A binder for this site on a PemK/MazF family toxin from Fodinicola faces two kinds of chemistry at once. Exposed leucine, valine and tryptophan side chains offer greasy surface to cover, while arginines beside them carry positive charges that are costly to bury without a partner. Every structure here is a computed model, and every outcome is a prediction drawn from those models, with nothing measured.

The target sequence: MARHRSGPAVPETSVLLRGEVWRVVVLNQVERLVVVVGHQQLTAAREDALVADFDQAPVPRTSLLEVPVDDPVAGVVRAMTVAPLRKRWFAERIGRMDDDTMEQVDIALRAALDL

The starting binder, an 88-residue miniprotein: SDRRLTFRALKRIVEQFANGKYDDADVEELRRLLPEINFDKEGDEDGVISADDLRSYIREVRRKLREEPSEALRRLLRILEEFLEAVQ

A model of the two together, with the target as the first chain:
Amino acid sequence: MARHRSGPAVPETSVLLRGEVWRVVVLNQVERLVVVVGHQQLTAAREDALVADFDQAPVPRTSLLEVPVDDPVAGVVRAMTVAPLRKRWFAERIGRMDDDTMEQVDIALRAALDL
Amino acid sequence: SDRRLTFRALKRIVEQFANGKYDDADVEELRRLLPEINFDKEGDEDGVISADDLRSYIREVRRKLREEPSEALRRLLRILEEFLEAVQ
């Protein structure tokens, strides 16, 4: 059963979990995929979430800052693209990356930030 | 799907701001999106923006502000003008 009444900007679950891949529609016009990378308590407390771009374009990857992903969907996390994105633009949860993949994302994020 | 911000999408965003659909925090999302615009000086494809197209649109927004003052449009005009200057 489809719903679109009362235009809720936030999905029915108000919780965004670290490692989840989401379809977002920024300002209702620009569609992309992102992965939630921010600390879960900060994400829960804020109107925005720290995300990184999830790129589905099929291009070779050899960078330390780019993490290939097979599950929940094929693509590449680009660790250098970390930015806040307001929760109101999150449209559809695609799935959640497994722990091993998120460990690789964590390594890439630390490298991007010199940590 | 195409991640680029098109000229048509930009105009819709500006209209939604003018109609009060967005708040001040959403202004920052627009600032972050503008550098992703598919900018082509010649503007020879649908959805591709040129500097001349943006400049003409800015003049249209200015005219609307003179006819009907709007704080939302004034803020958006400043953002668009700053962006045009940054890419020129």

The binder's first two helices and their connecting loop lie across the target's L27, Q29, R86, R88 and W89. Each candidate is built on, and compared with, the current lead, which at first is the starting binder. Edits always refer to binder residues.

The first candidate makes K21E and Y22F in the connecting loop. K21 grazes the target's R88, while Y22 rests on L27 and W89 and hydrogen-bonds to the L27 backbone. The pair is expected to hurt badly and is dropped. No reliable complex emerges, so the charge reversal and the missing hydroxyl cannot be judged separately.

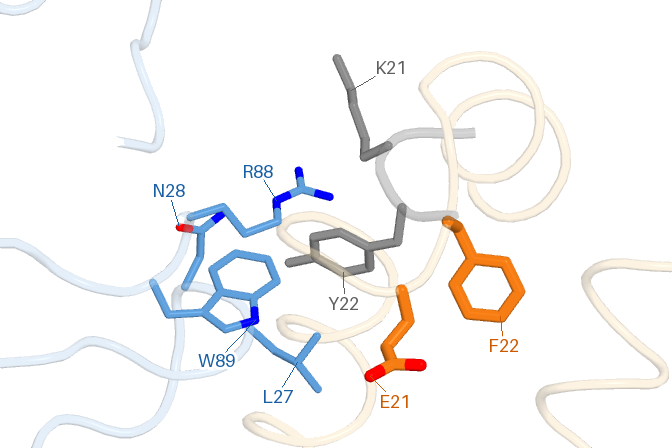
K21E and Y22F laid onto the earlier pose near target L27, R88 and W89, with old side chains gray, new ones orange and target residues blue. Each close-up shows one of several predicted models, with close polar atoms joined by dashes; the text follows the consensus of the predictions, so the two can differ.

Next come R12Q and E29D. R12, in helix 1, lies against the target's Q29; E29, in helix 2, touches L27, L85, R86 and W89 and hydrogen-bonds to the R86 backbone. Little change is expected, and the current lead stands. Q12 keeps its contact, while the shorter D29 trades the backbone bond for one to W89, perhaps an even exchange.

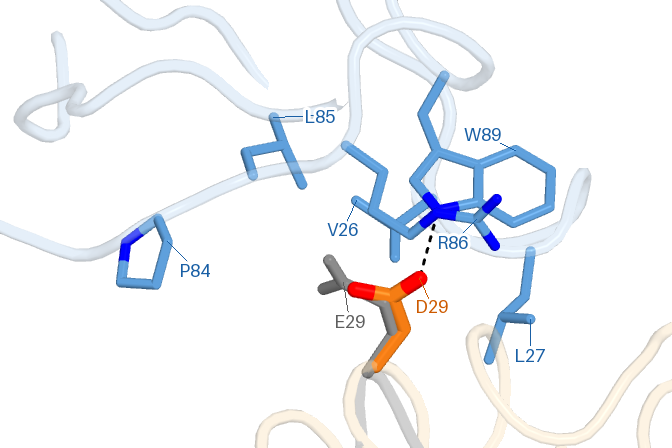
E29D beside target L27, L85, R86 and W89.

A18L and N19E alter two helix 1 residues with no lasting target contact. They are expected to help, and both enter the current lead. Neither new residue reaches the target, though binder Y22 gains a hydrogen bond to N28 and binder D26 stops packing against R88. The contacts offer no clear explanation.

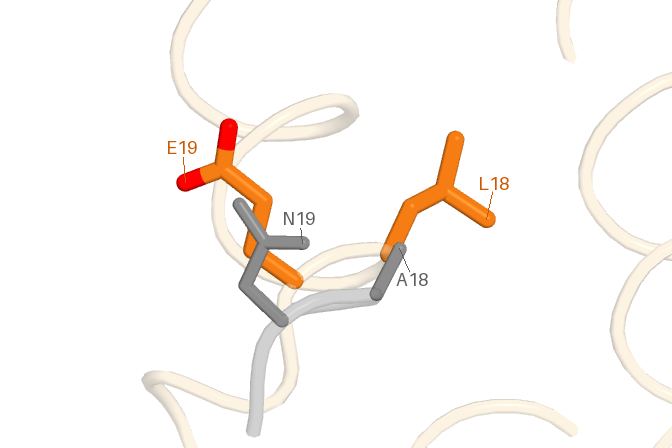
A18L and N19E, with no target residue near enough to draw.

K21R keeps the charge of the lysine that skims the target's R88. With it comes D26Q, at a helix 2 aspartate that forms salt bridges with R86 and R88 and touches L27 and W89. This candidate is expected to hurt severely and is rejected. It finds no convincing pose, plausibly because a neutral amide cannot balance two arginines.

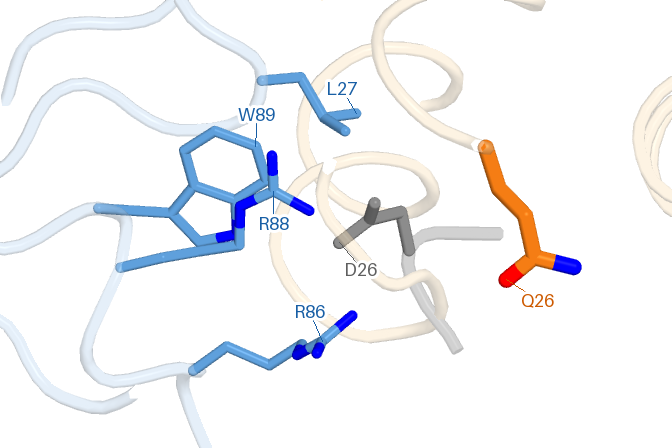
D26Q laid onto the earlier pose near target L27, R86, R88 and W89.

K21G and D26S shrink the same two residues, the lysine near the target's R88 and the bridging aspartate. They are expected to hurt greatly, so neither is kept. The binder again has no dependable placement. Lost negative charge is the common thread, although glycine could also loosen the loop.

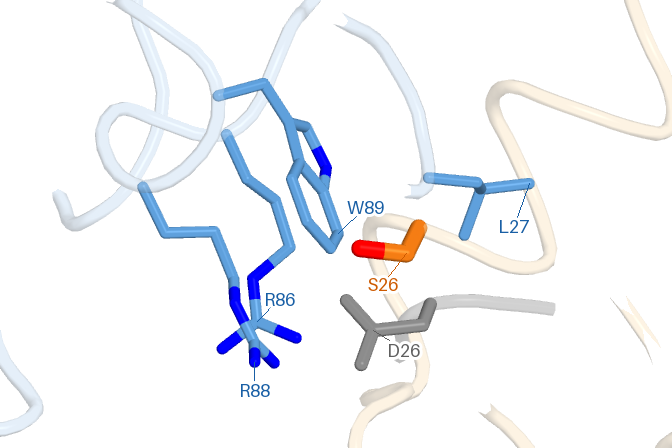
D26S laid onto the earlier pose near target R86, R88 and W89.

E29D returns with L30I. In the current lead, E29 contacts the target's V26, L27, R86 and W89, and L30 sits on L27. The combination is expected to hurt a great deal and is discarded. D29 bonds to W89 as before, and I30 still meets L27. Since E29D was tolerated earlier, suspicion falls on isoleucine, whose branch near the backbone may fit this helix poorly.

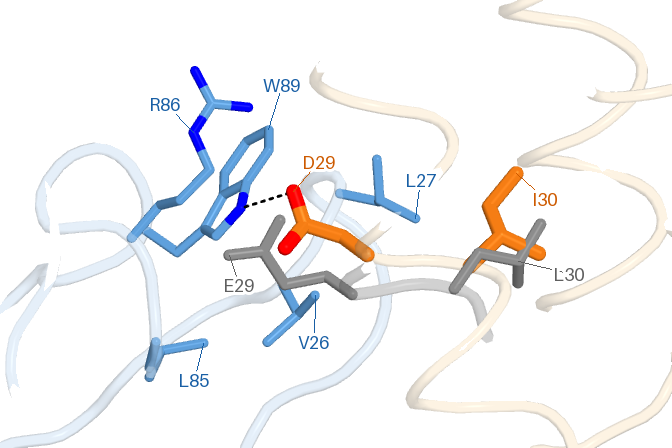
E29D and L30I near target V26, L27, R86 and W89.

L5A trims a leucine that brushes the target's V30, and A25G removes a methyl group resting on R86. These edits are expected to hurt and are left behind. A5 has no lasting contact and G25 hardly reaches R86. Lost packing may contribute, as may glycine's tendency to destabilize helices.

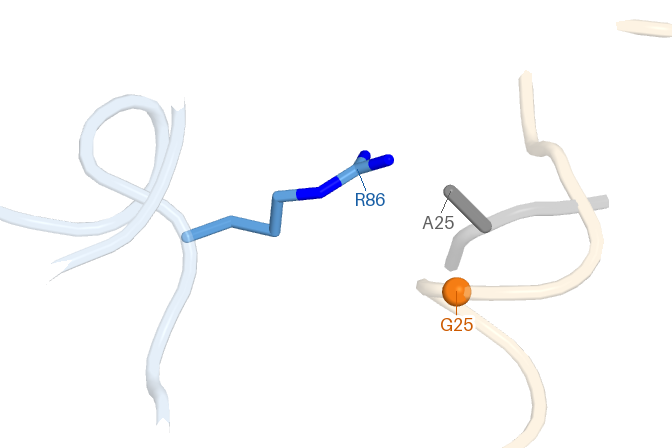
A25G beside target R86.

D2N and R3Q neutralize two N-terminal residues that have no persistent target contact in the current lead. The pair is expected to help and is carried forward. N2 now lies on the target's R32 and hydrogen-bonds to the backbone of L33 and F54. Q3 pairs backbone to backbone with E31 and also bonds to the target's R32. The tail seems to dock along a strand edge, perhaps more easily without an arginine approaching another arginine.

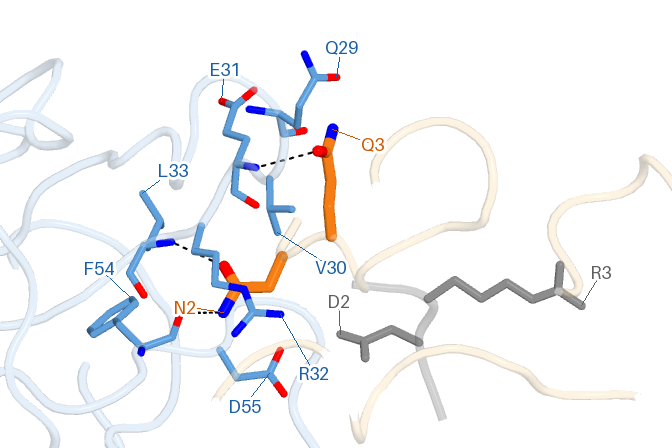
D2N and R3Q near target E31, R32, L33 and F54, with the old binder laid onto the new pose.

Q16L replaces a helix 1 glutamine that lightly touches the target's L27 and Q29, while D26V replaces the aspartate bridging R86 and R88. They are expected to hurt heavily, and the current lead stays. No credible pose forms. Valine offers the arginines no charge, which fits the earlier substitutions here.

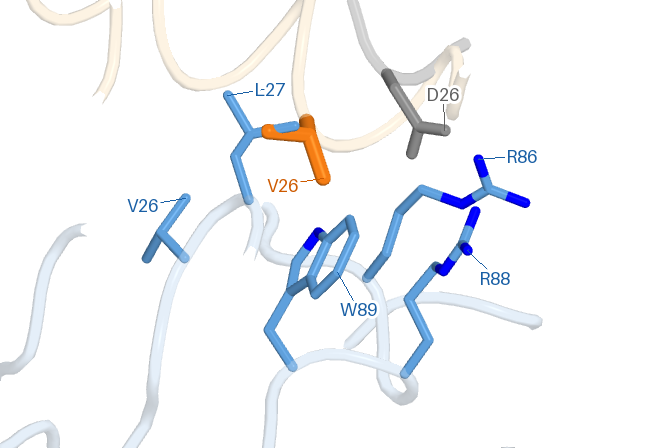
D26V laid onto the earlier pose near target L27, R86 and R88.

R12N shortens the residue on the target's Q29, and Y22F removes the hydroxyl from a tyrosine now bonded to N28 and the L27 backbone. This candidate is expected to make no real difference and is not adopted. F22 still covers L27 and W89, N12 hydrogen-bonds to Q29, and binder Q16 picks up N28. The hydroxyl thus looks dispensable here, which casts some suspicion on K21E in the first candidate.

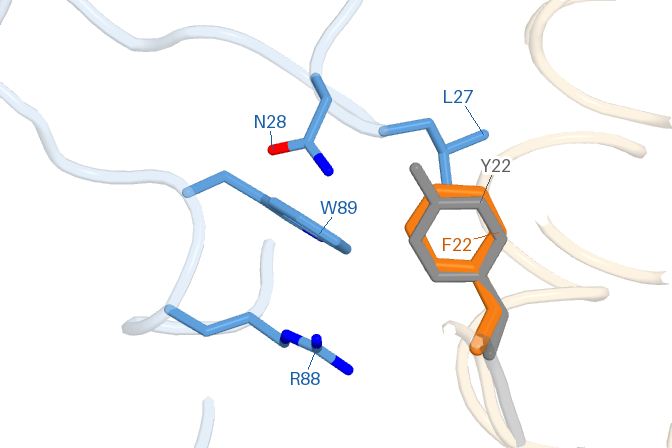
Y22F near target L27, N28 and W89.

E29D is now paired with I79A. E29 lies against the target's L85 and R86 and bonds to the R86 backbone; I79, in helix 4, has no stable target contact. Together they are expected to help, giving a new current lead. D29 hydrogen-bonds to W89, binder D26 packs on R88 again, and A79 stays clear of the target. Aspartate may let helix 2 seat better, but its mixed history prevents giving it sole credit.

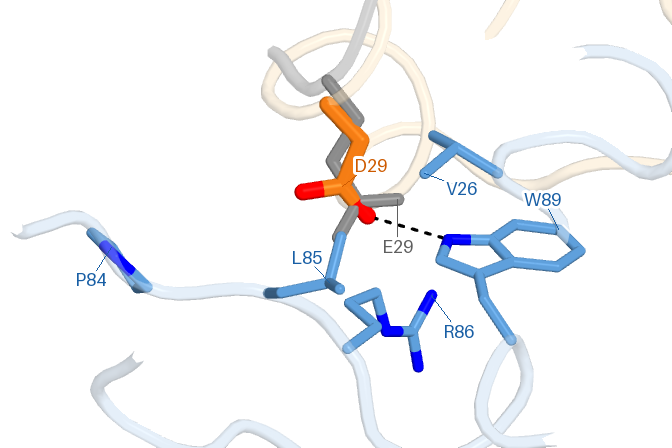
E29D near target L85, R86 and W89.

N2W and D29Y put aromatic rings in place of an asparagine bonded to the target's L33 backbone and the aspartate bonded to W89. The pair is expected to hurt sharply and is set aside. Both hydrogen bonds vanish. W2 still touches the target's R32, and Y29 spreads over L27, L85, R86 and W89, but binder A25, D26 and L33 each lose a packing contact. The extra bulk may wedge helix 2 away.

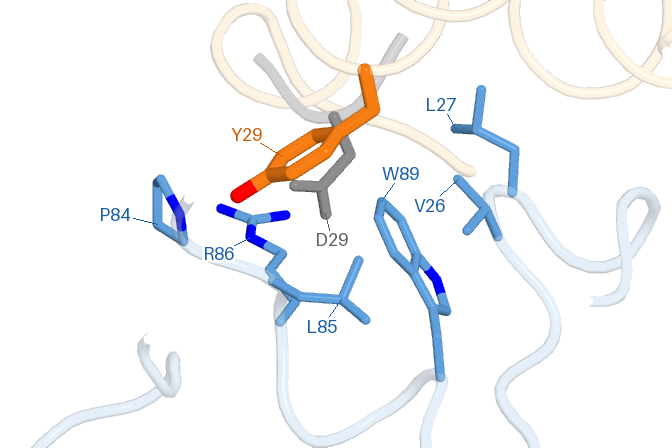
D29Y near target L27, L85, R86 and W89.

D26V reappears, this time with R32T. Binder D26 holds its two salt bridges, and binder R32 rests on the target's P84 and bonds to its backbone. These edits are expected to hurt profoundly and are not retained. The model cannot settle on a pose. Losing the aspartate is again the likeliest cause, though threonine may also be too short for P84.

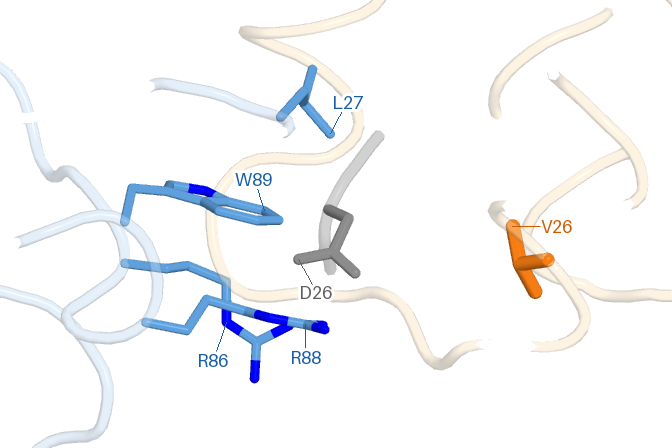
D26V laid onto the earlier pose near target R86, R88 and W89.

S1Q changes a terminal serine that skims the target's E31, D55 and Q56, and D23E lengthens a loop acid paired with R86. The expected effect is neutral, leaving the current lead in place. Q1 remains peripheral. E23 reaches both R86 and R88 but also nears the target's E47, so attraction and repulsion may cancel.

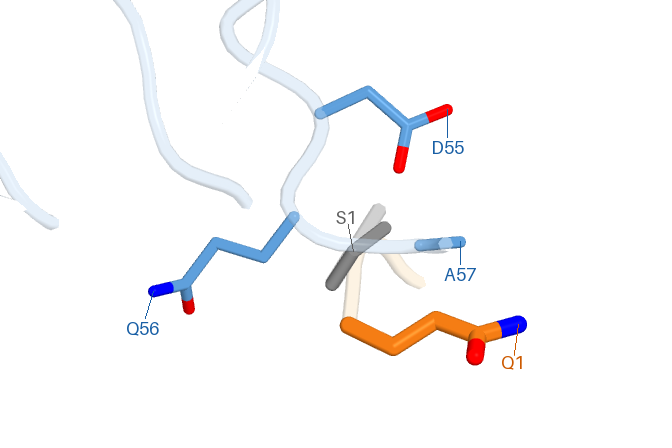
S1Q near target D55, Q56 and A57.

Q3N shortens the glutamine anchored on the target's E31, and D29I replaces the aspartate bonded to W89. This candidate is expected to hurt substantially and is dropped. N3 keeps only its backbone bond to the target's R32. I29 touches L27 and R86 but cannot hydrogen-bond to W89, and binder D26 shifts its packing from R88 and W89 to L27. Both regions appear less securely held.

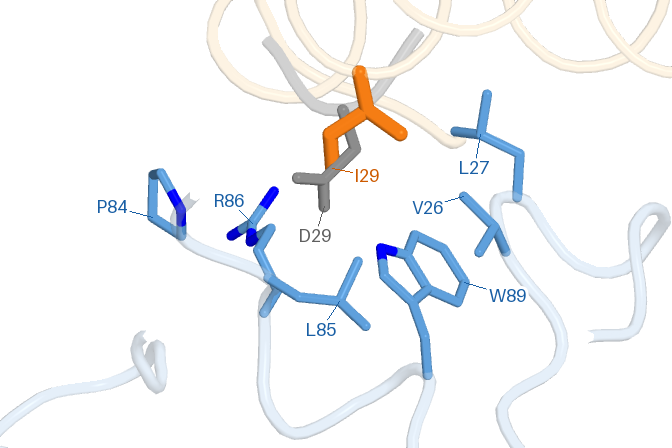
D29I near target L27, R86 and W89.

Q3R and D29E restore the starting residues in place of the glutamine on the target's E31 and the aspartate on W89. Going back is expected to hurt, so the current lead is kept. R3 loses the E31 contacts. E29 recovers its broad packing and R86 backbone bond, while binder D26 no longer packs on R88. Both edits near the terminus, Q3N and Q3R, forfeit E31, suggesting that glutamine suits this spot.

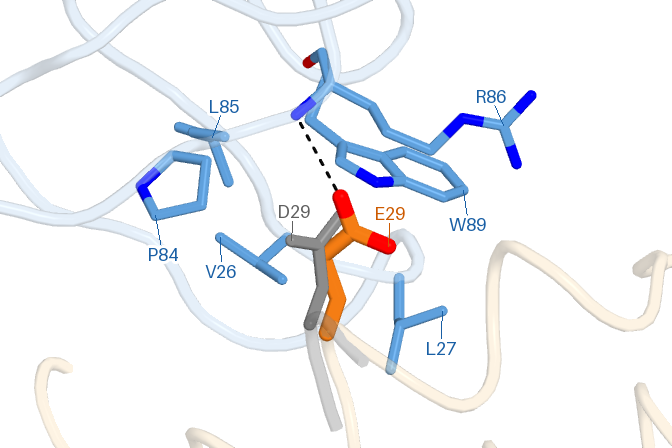
D29E near target L27, L85, R86 and W89.

Y22E and L30D substitute acids for the ring on the target's L27 and W89 and the leucine on L27. They are expected to hurt drastically and are rejected. No trustworthy pose remains, probably because charged groups lose favorable hydration when pressed against a greasy patch.

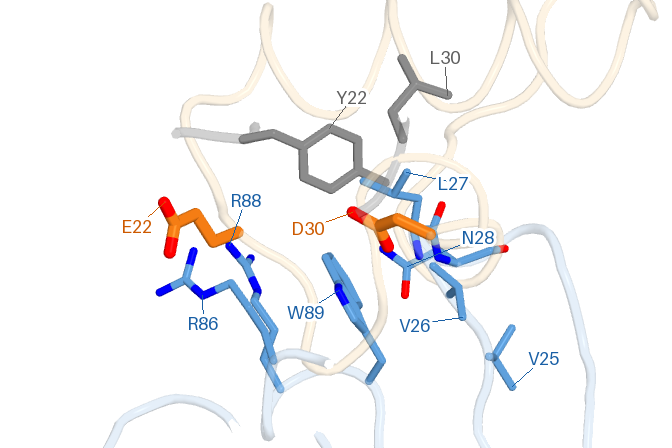
Y22E and L30D laid onto the earlier pose near target L27, N28 and W89.

The best design overall is the E29D and I79A candidate, which also carries D2N, R3Q, A18L and N19E. Its modeled interface is confident, and it is predicted to bind far better than the starting binder.

Its sequence: SNQRLTFRALKRIVEQFLEGKYDDADVEDLRRLLPEINFDKEGDEDGVISADDLRSYIREVRRKLREEPSEALRRLLRALEEFLEAVQ

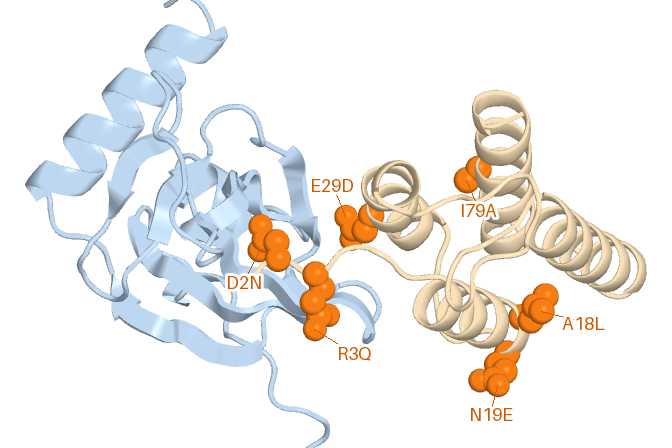
The final complex, with the target pale blue, the binder pale orange and side chains that differ from the start as orange spheres.

The predictions favor a binder that answers the target's R86 and R88 with acids, above all aspartate at position 26, supported by aspartate or glutamate at 23. They favor nonpolar cover for the target's L27 and W89, from an aromatic ring at binder position 22, isoleucine at 13 and leucine at 30, with alanine at 25 against R86. Position 29 suits a small acid that can hydrogen-bond to W89. At the N-terminus, asparagine at 2 and glutamine at 3 engage the target strand from E31 to L33, while position 12 accepts several polar side chains.

The changes to avoid are neutralizing position 26, placing bulky or hydrophobic residues at 29, putting acids at 22 and 30, and probably isoleucine at 30. Because the edits come in pairs, these preferences are inferences, strongest for position 26, where every replacement tried coincides with loss of the predicted pose.